# Editing a nanobody against an alphaproteobacterial signal recognition particle protein

The target, listed as a signal recognition particle protein from Alphaproteobacteria and possibly a single domain of it: MRWLVPLLLCTYATAGAAQDLKSMTLANELGSVLASEELCDLSYNQSAIAAFIEKRVKADDLGFATNLRMMTAGQEFQLKGISASSKTAHCAQIRRVAKAYGFVS

The starting nanobody: DVQLVESGGGLVQPGGSLRLSCAASGFTVSSAVMGWFRQAPGKEREFIGAIKPGSDDTFYAVSVKGRFTISRDNSKNTLYLQMNSLRPEDTAVYYCAALVPSPGVPGFWLFYWGQGTLVTVSS

The site was a mostly helical surface, formed by target residues around Met24 and Asn28 and a longer stretch from Thr66 to Gln78. The nanobody's three binding loops (CDR1, CDR2 and CDR3) all reached it, as did its framework residues Phe37 and Phe47. Numbering is sequential along each chain and follows no antibody scheme.

All structures and binding outcomes here were computed, not measured. In each round, a script edited the incumbent, the best design so far.

## Round 1: Val33Leu

Val33, in the binder's CDR1, rested against target Met70 and Ala73. With leucine there, predicted binding was much weaker, and the starting design remained the incumbent. The variant could not be placed reliably on the target. Leucine is also hydrophobic but reaches farther, so it may have crowded the helix.

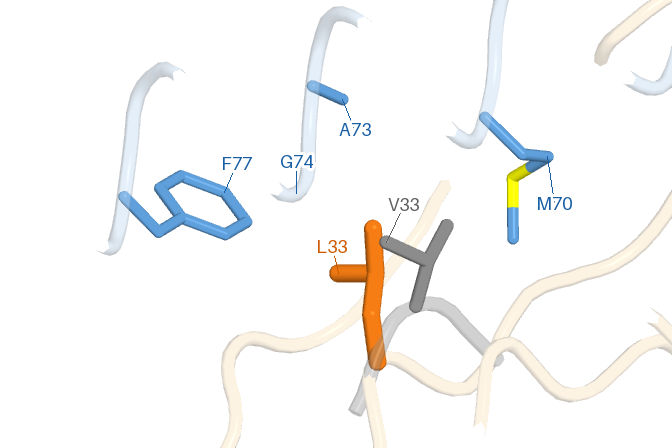
Val33Leu beside target Met70, Ala73, Gly74 and Phe77, with the old side chain gray, the new one orange and target residues blue. Throughout, dashed lines are the polar contacts of just the one model drawn; the text counts only contacts that most of the models share.

## Round 2: Leu99Met

In CDR3, Leu99 lay against the target's Met70 and Met71. Replacing it with methionine was computed to be strongly unfavorable, and the binding position became uncertain. A compact, branched leucine may support two flexible methionines better than another flexible chain does.

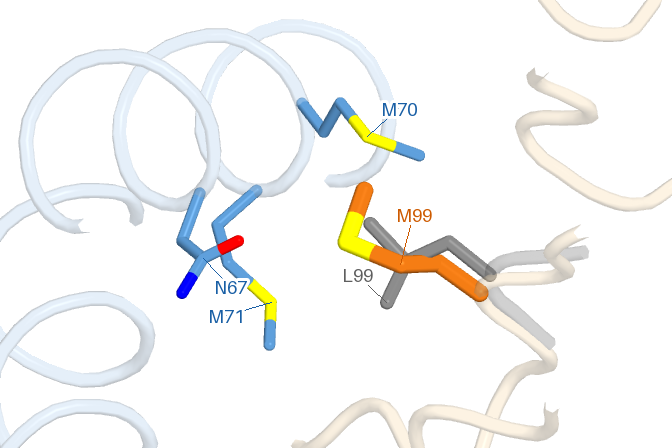
Leu99Met with target Asn67, Met70 and Met71.

## Round 3: Gly54Met/Leu99Phe

Gly54 in CDR2 only grazed target Phe77, while Leu99 met the methionine pair. The predicted effect of enlarging both was strongly negative, with no trustworthy complex to inspect. The rigid ring may have fitted poorly, or CDR2 may have needed glycine's backbone freedom.

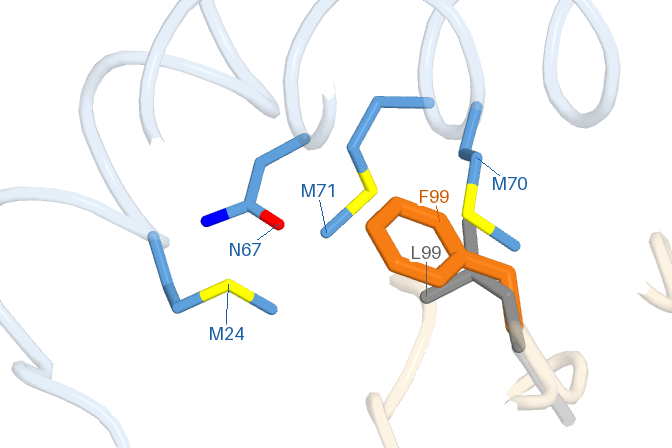
Leu99Phe among target Met24, Asn67, Met70 and Met71.

## Round 4: Val33Trp/Pro53Ile

Val33 touched target Met70 and Ala73, and Pro53 in CDR2 leaned on target Phe77. After both were replaced, predicted binding was far weaker and no dependable arrangement emerged. Tryptophan was plausibly too bulky, though losing proline could also have loosened the loop.

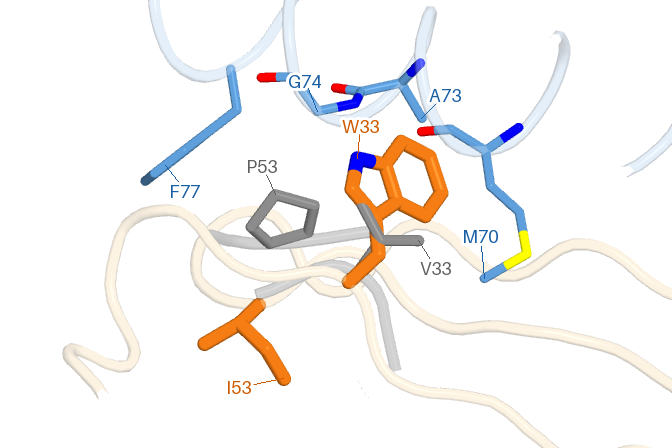
Val33Trp/Pro53Ile overlaid on the earlier pose, near target Met70, Ala73, Gly74 and Phe77.

## Round 5: Val33Ile

Isoleucine kept valine's branching near the backbone and added one carbon opposite target Met70 and Ala73. The edit was computed to be highly unfavorable, leaving the new contacts unresolved. Together with the leucine result, this suggested very little spare room at position 33.

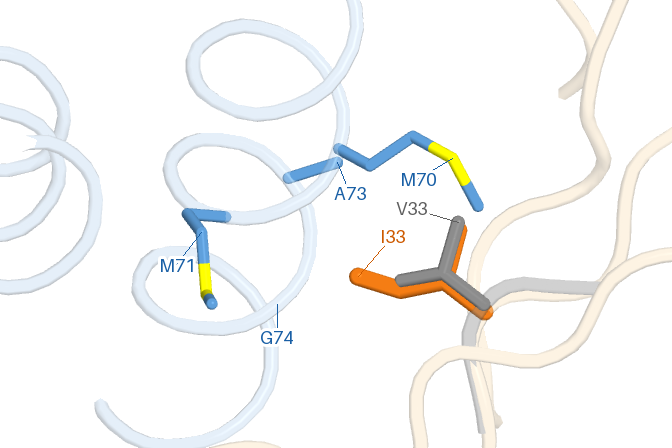
Val33Ile facing target Met70, Met71, Ala73 and Gly74.

## Round 6: Phe59Tyr/Trp109Tyr

Phe59 in CDR2 lay along target Arg69. Trp109 in CDR3 covered target Gly74 and Gln78, hydrogen-bonded to Gln78 and made a backbone hydrogen bond with Asn28. Two tyrosines gave much weaker predicted binding and no reliable placement. Tyrosine cannot reproduce tryptophan's broad double ring, a possible cause, although the added hydroxyl at 59 could have contributed.

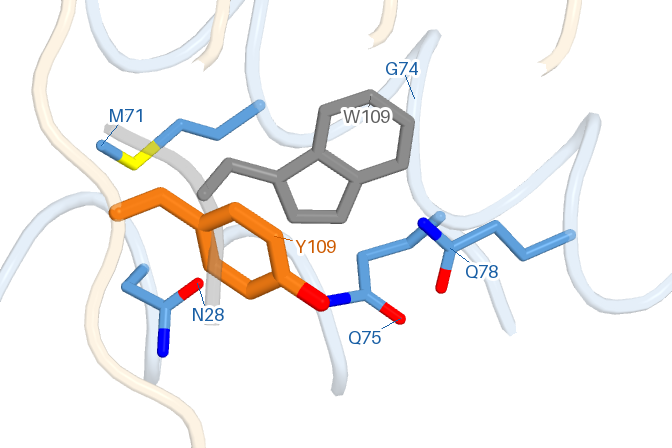
Trp109Tyr with target Asn28, Met71, Gly74, Gln75 and Gln78.

## Round 7: Gly107Gln/Trp109Tyr

Gly107 in CDR3 made a backbone hydrogen bond with target Gln75, close to where Trp109 bridged Asn28 and Gln78. Changing both had a large negative predicted effect, and the complex was poorly defined. Trp109Tyr, shared with the previous round, was the likelier culprit, but it was never tested alone.

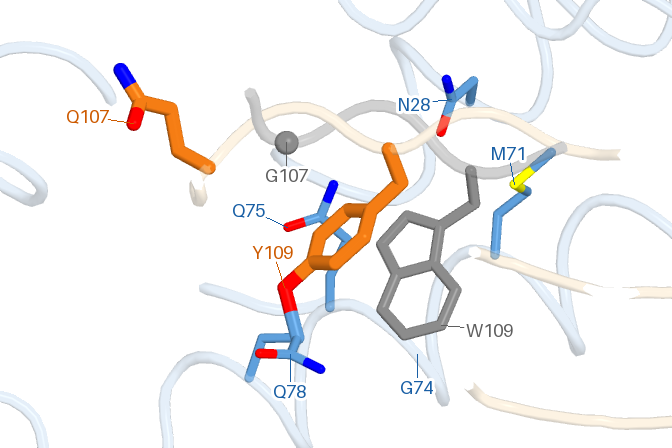
Gly107Gln/Trp109Tyr near target Asn28, Gly74, Gln75 and Gln78.

## Round 8: Leu99Met/Phe108Leu

These CDR3 edits involved different patches: Leu99 contacted target Met70 and Met71, and Phe108 contacted Thr25 and Asn28. Predicted binding fell sharply, with no credible geometry. Leu99Met had been very costly by itself, so the round revealed little about leucine at 108.

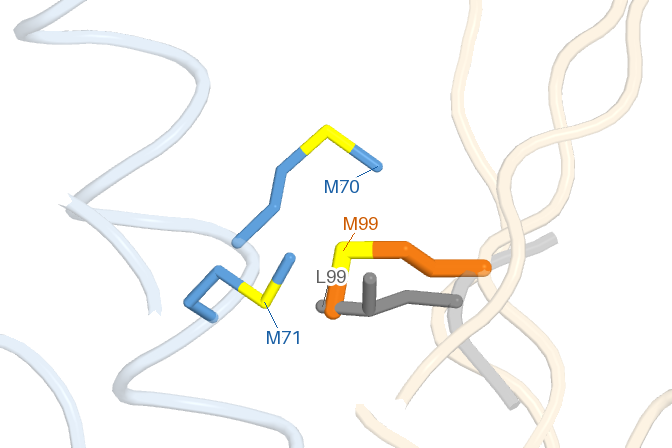
Leu99Met next to target Met70 and Met71.

## Round 9: Leu99Arg/Phe111Leu

Leu99 shared target Met70 and Met71 with Phe111, a CDR3 residue that also reached Met24 and Asn67. The paired edit was computed to be very unfavorable, and its contacts could not be trusted. Bringing a charge to this greasy patch while removing an aromatic ring probably disrupted the packing.

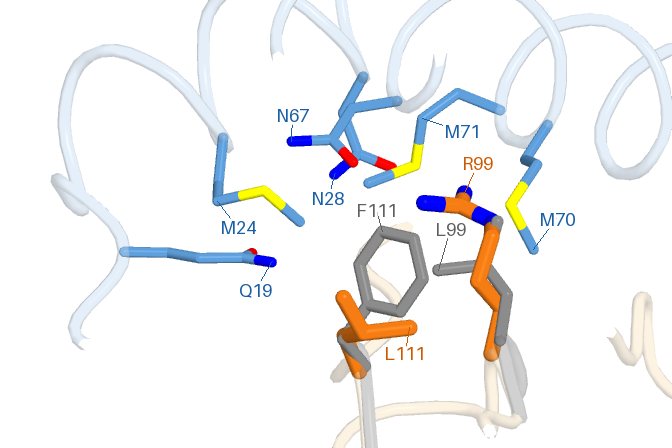
Leu99Arg/Phe111Leu overlaid on the earlier pose, around target Met24, Asn67, Met70 and Met71.

## Round 10: Gly107Arg/Leu110Gln

Gly107 held its backbone hydrogen bond with target Gln75, whereas Leu110, also in CDR3, had no consistent target contact. With both edits, predicted binding was stronger, and this variant became the incumbent.

Arg107 kept the same bond and Gln110 found no steady partner, so the contacts did not explain the gain. Replacing glycine may have steadied the loop, or a polar residue may have suited position 110 better. Neither edit can be credited separately.

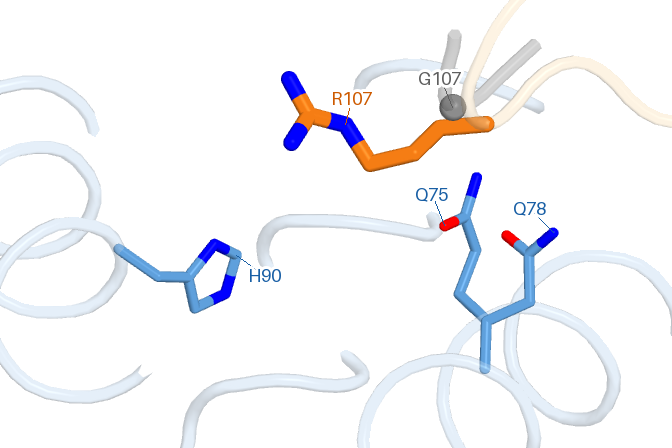
Gly107Arg with target Gln75, Gln78 and His90.

## Round 11: Phe111Tyr

In the new incumbent, Phe111 sat against target Asn67 and Met70. Adding a hydroxyl to its ring had a positive predicted effect, and the edit was carried forward.

Tyr111 retained both contacts, reached target Met24 and formed a hydrogen bond with Asn67. Tyrosine likely suited this mixed surface because its ring could lie against the methionines while its hydroxyl offered the asparagine a polar partner.

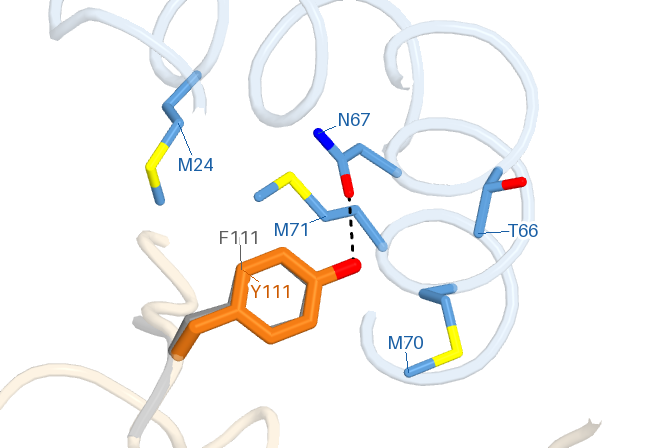
Phe111Tyr near target Met24, Asn67 and Met70, with the old binder overlaid on the new pose.

## Round 12: Phe59Leu/Trp109Ser

Phe59 now touched target Arg69 and Met70, and Trp109 spanned Gly74, Gln75 and Gln78 with its hydrogen bonds intact. Shrinking both made predicted binding far weaker, and the nanobody had no well-defined position. Lost aromatic surface was a likely reason, since serine in particular covers little of what tryptophan does.

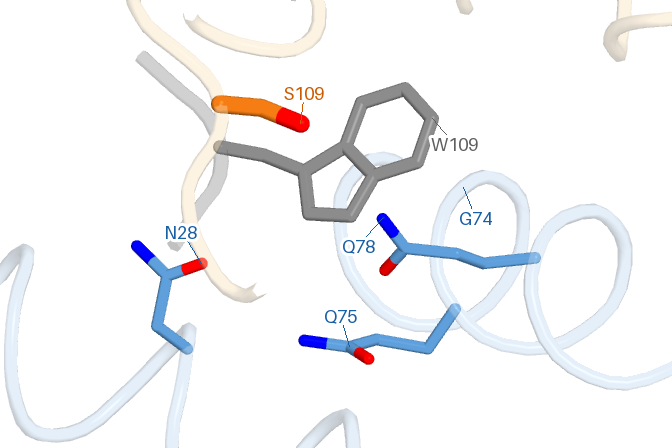
Trp109Ser overlaid on the earlier pose, beside target Asn28, Gly74, Gln75 and Gln78.

## Round 13: Leu99Arg

This time arginine was the only edit, replacing the leucine against target Met70 and Met71. The predicted effect was strongly negative, with no reliable interface. Burying a charge was probably costly, but uncharged methionine had also fared badly, so leucine's shape seemed to matter as well.

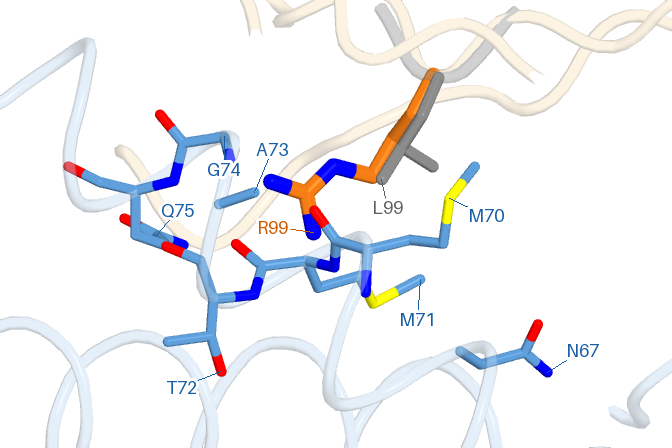
Leu99Arg overlaid on the earlier pose, along target Asn67 and Met70 through Gln75.

## Round 14: Val33Trp/Pro53Trp

Tryptophans replaced Val33, next to target Met70 and Ala73, and Pro53, next to Phe77. The combination was computed to be highly unfavorable and yielded no convincing complex. Crowding at 33 would fit every replacement tried there, which left the effect at 53 unknown.

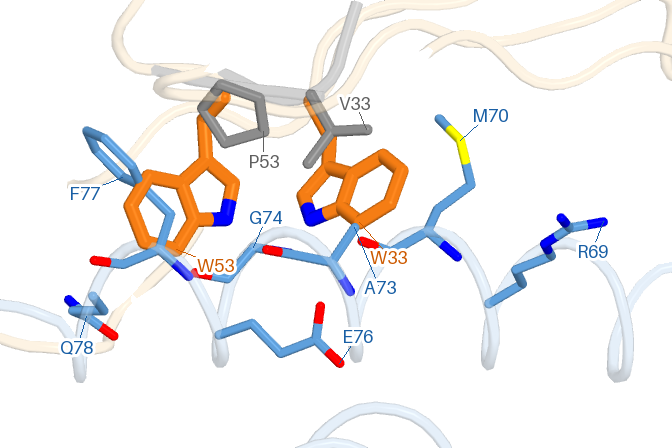
Val33Trp/Pro53Trp overlaid on the earlier pose, near target Met70, Ala73, Glu76 and Phe77.

## Round 15: Phe108Glu/Tyr111Leu

Phe108 touched target Asn28, while Tyr111 contacted Met24 and Met70 and hydrogen-bonded to Asn67. Without these two rings, predicted binding was much weaker and the geometry uncertain. Leucine lacks tyrosine's hydroxyl, and glutamate is costly to pull away from water, so either edit could have been responsible.

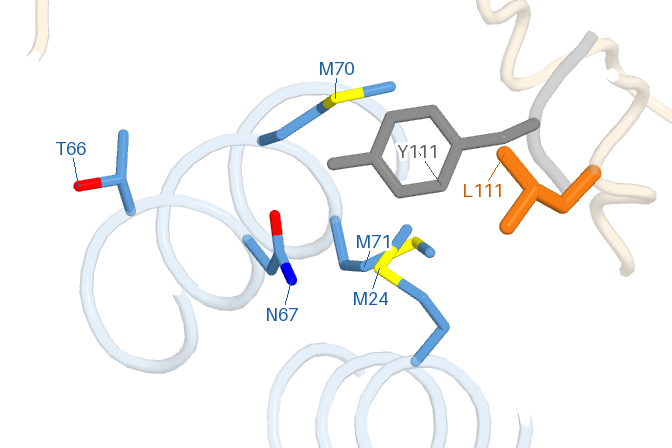
Tyr111Leu among target Met24, Thr66, Asn67, Met70 and Met71.

## Round 16: Val29Ile/Val105Tyr

Neither Val29 in CDR1 nor Val105 in CDR3 had a lasting contact with the target. The pair of edits was computed to be favorable, and both joined the incumbent.

The new side chains made no steady target contacts either. Elsewhere, binder Pro106 gained a backbone hydrogen bond with target Gln78, and binder Phe108 gained contact with Met24. This suggested an indirect effect on loop shape, though which edit produced it was unclear.

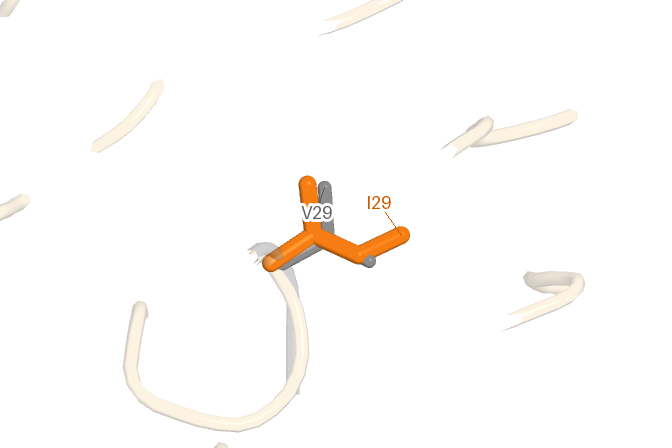
Val29Ile, with no target residue near enough to be drawn.

## Round 17: Phe59Glu

Glutamate replaced the Phe59 ring, which lay against target Arg69 and Met70. Predicted binding became far weaker, and no dependable placement remained. An acid beside arginine could in principle form a salt bridge, but the ring's packing against that arginine and the methionine was apparently worth more.

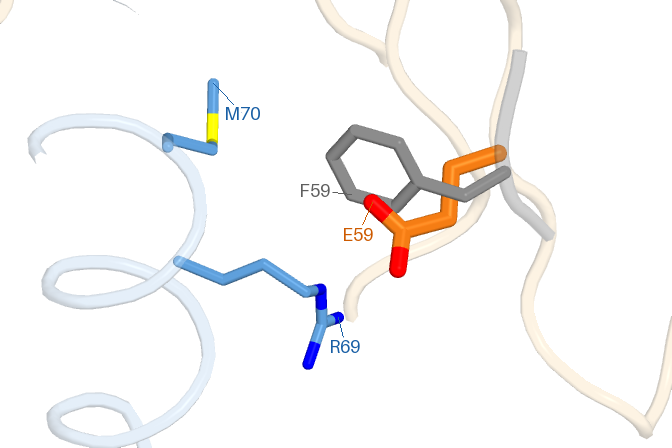
Phe59Glu opposite target Arg69 and Met70.

## Round 18: Tyr111His

Histidine offered a smaller, more polar ring where Tyr111 touched target Met24, Asn67 and Met70. The predicted effect was strongly negative, so tyrosine stayed.

His111 kept only the Met24 contact, losing the hydrogen bond to Asn67. Binder Trp109 picked up target Met71, but Pro106 lost its bond to Gln78, and Phe108 lost Met24 and Thr25. A six-membered aromatic ring at 111 may therefore have helped position much of CDR3.

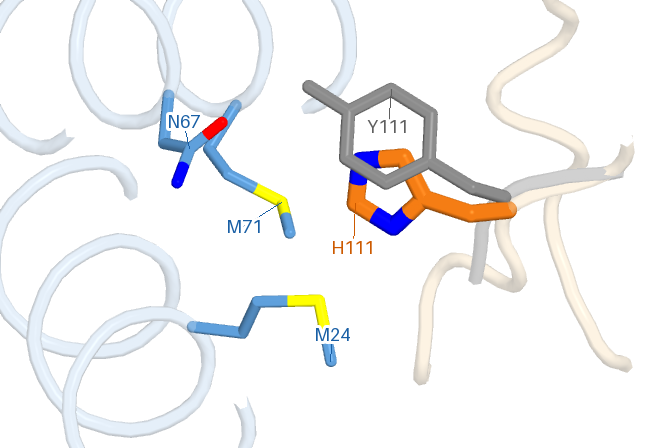
Tyr111His near target Met24, Asn67 and Met71, with the old binder overlaid on the new pose.

## The final design: Val29Ile/Val105Tyr/Gly107Arg/Leu110Gln/Phe111Tyr

The best design overall came from round 16: DVQLVESGGGLVQPGGSLRLSCAASGFTISSAVMGWFRQAPGKEREFIGAIKPGSDDTFYAVSVKGRFTISRDNSKNTLYLQMNSLRPEDTAVYYCAALVPSPGYPRFWQYYWGQGTLVTVSS

Its predicted binding was much stronger than that of the starting nanobody, and its interface was modelled with confidence.

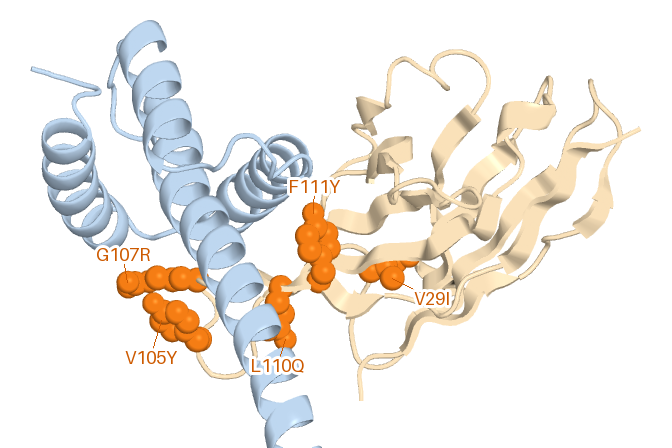
The whole final complex, with the target pale blue, the binder pale orange and side chains that differ from the start as orange spheres.

## What this target wants from a binder

The predictions favored a close hydrophobic fit around target Met70, Met71 and Ala73, supplied by a small valine at binder position 33 and a branched leucine at 99. Even conservative single edits at these positions sharply weakened predicted binding.

Around that center, they favored aromatic side chains. Tyrosine was the best residue tried at 111, combining methionine packing with a hydrogen bond to target Asn67, and phenylalanine at 59 was much preferred to an acid. Binder Phe108 covered target Met24, Thr25 and Asn28, while Trp109 linked Asn28 to Gln78. Those two, like Pro53 against target Phe77, were only changed alongside other edits, so their individual importance was less certain. Framework Phe37 and Phe47 met target Thr66 and went untested.

The computed results argued against extra bulk at 33, charge at 59 or 99, and smaller side chains in place of the interface aromatics. They favored preserving the packed center, adding a hydrogen bond where the ring could stay, and exploring loop positions at or beyond the edge of the interface.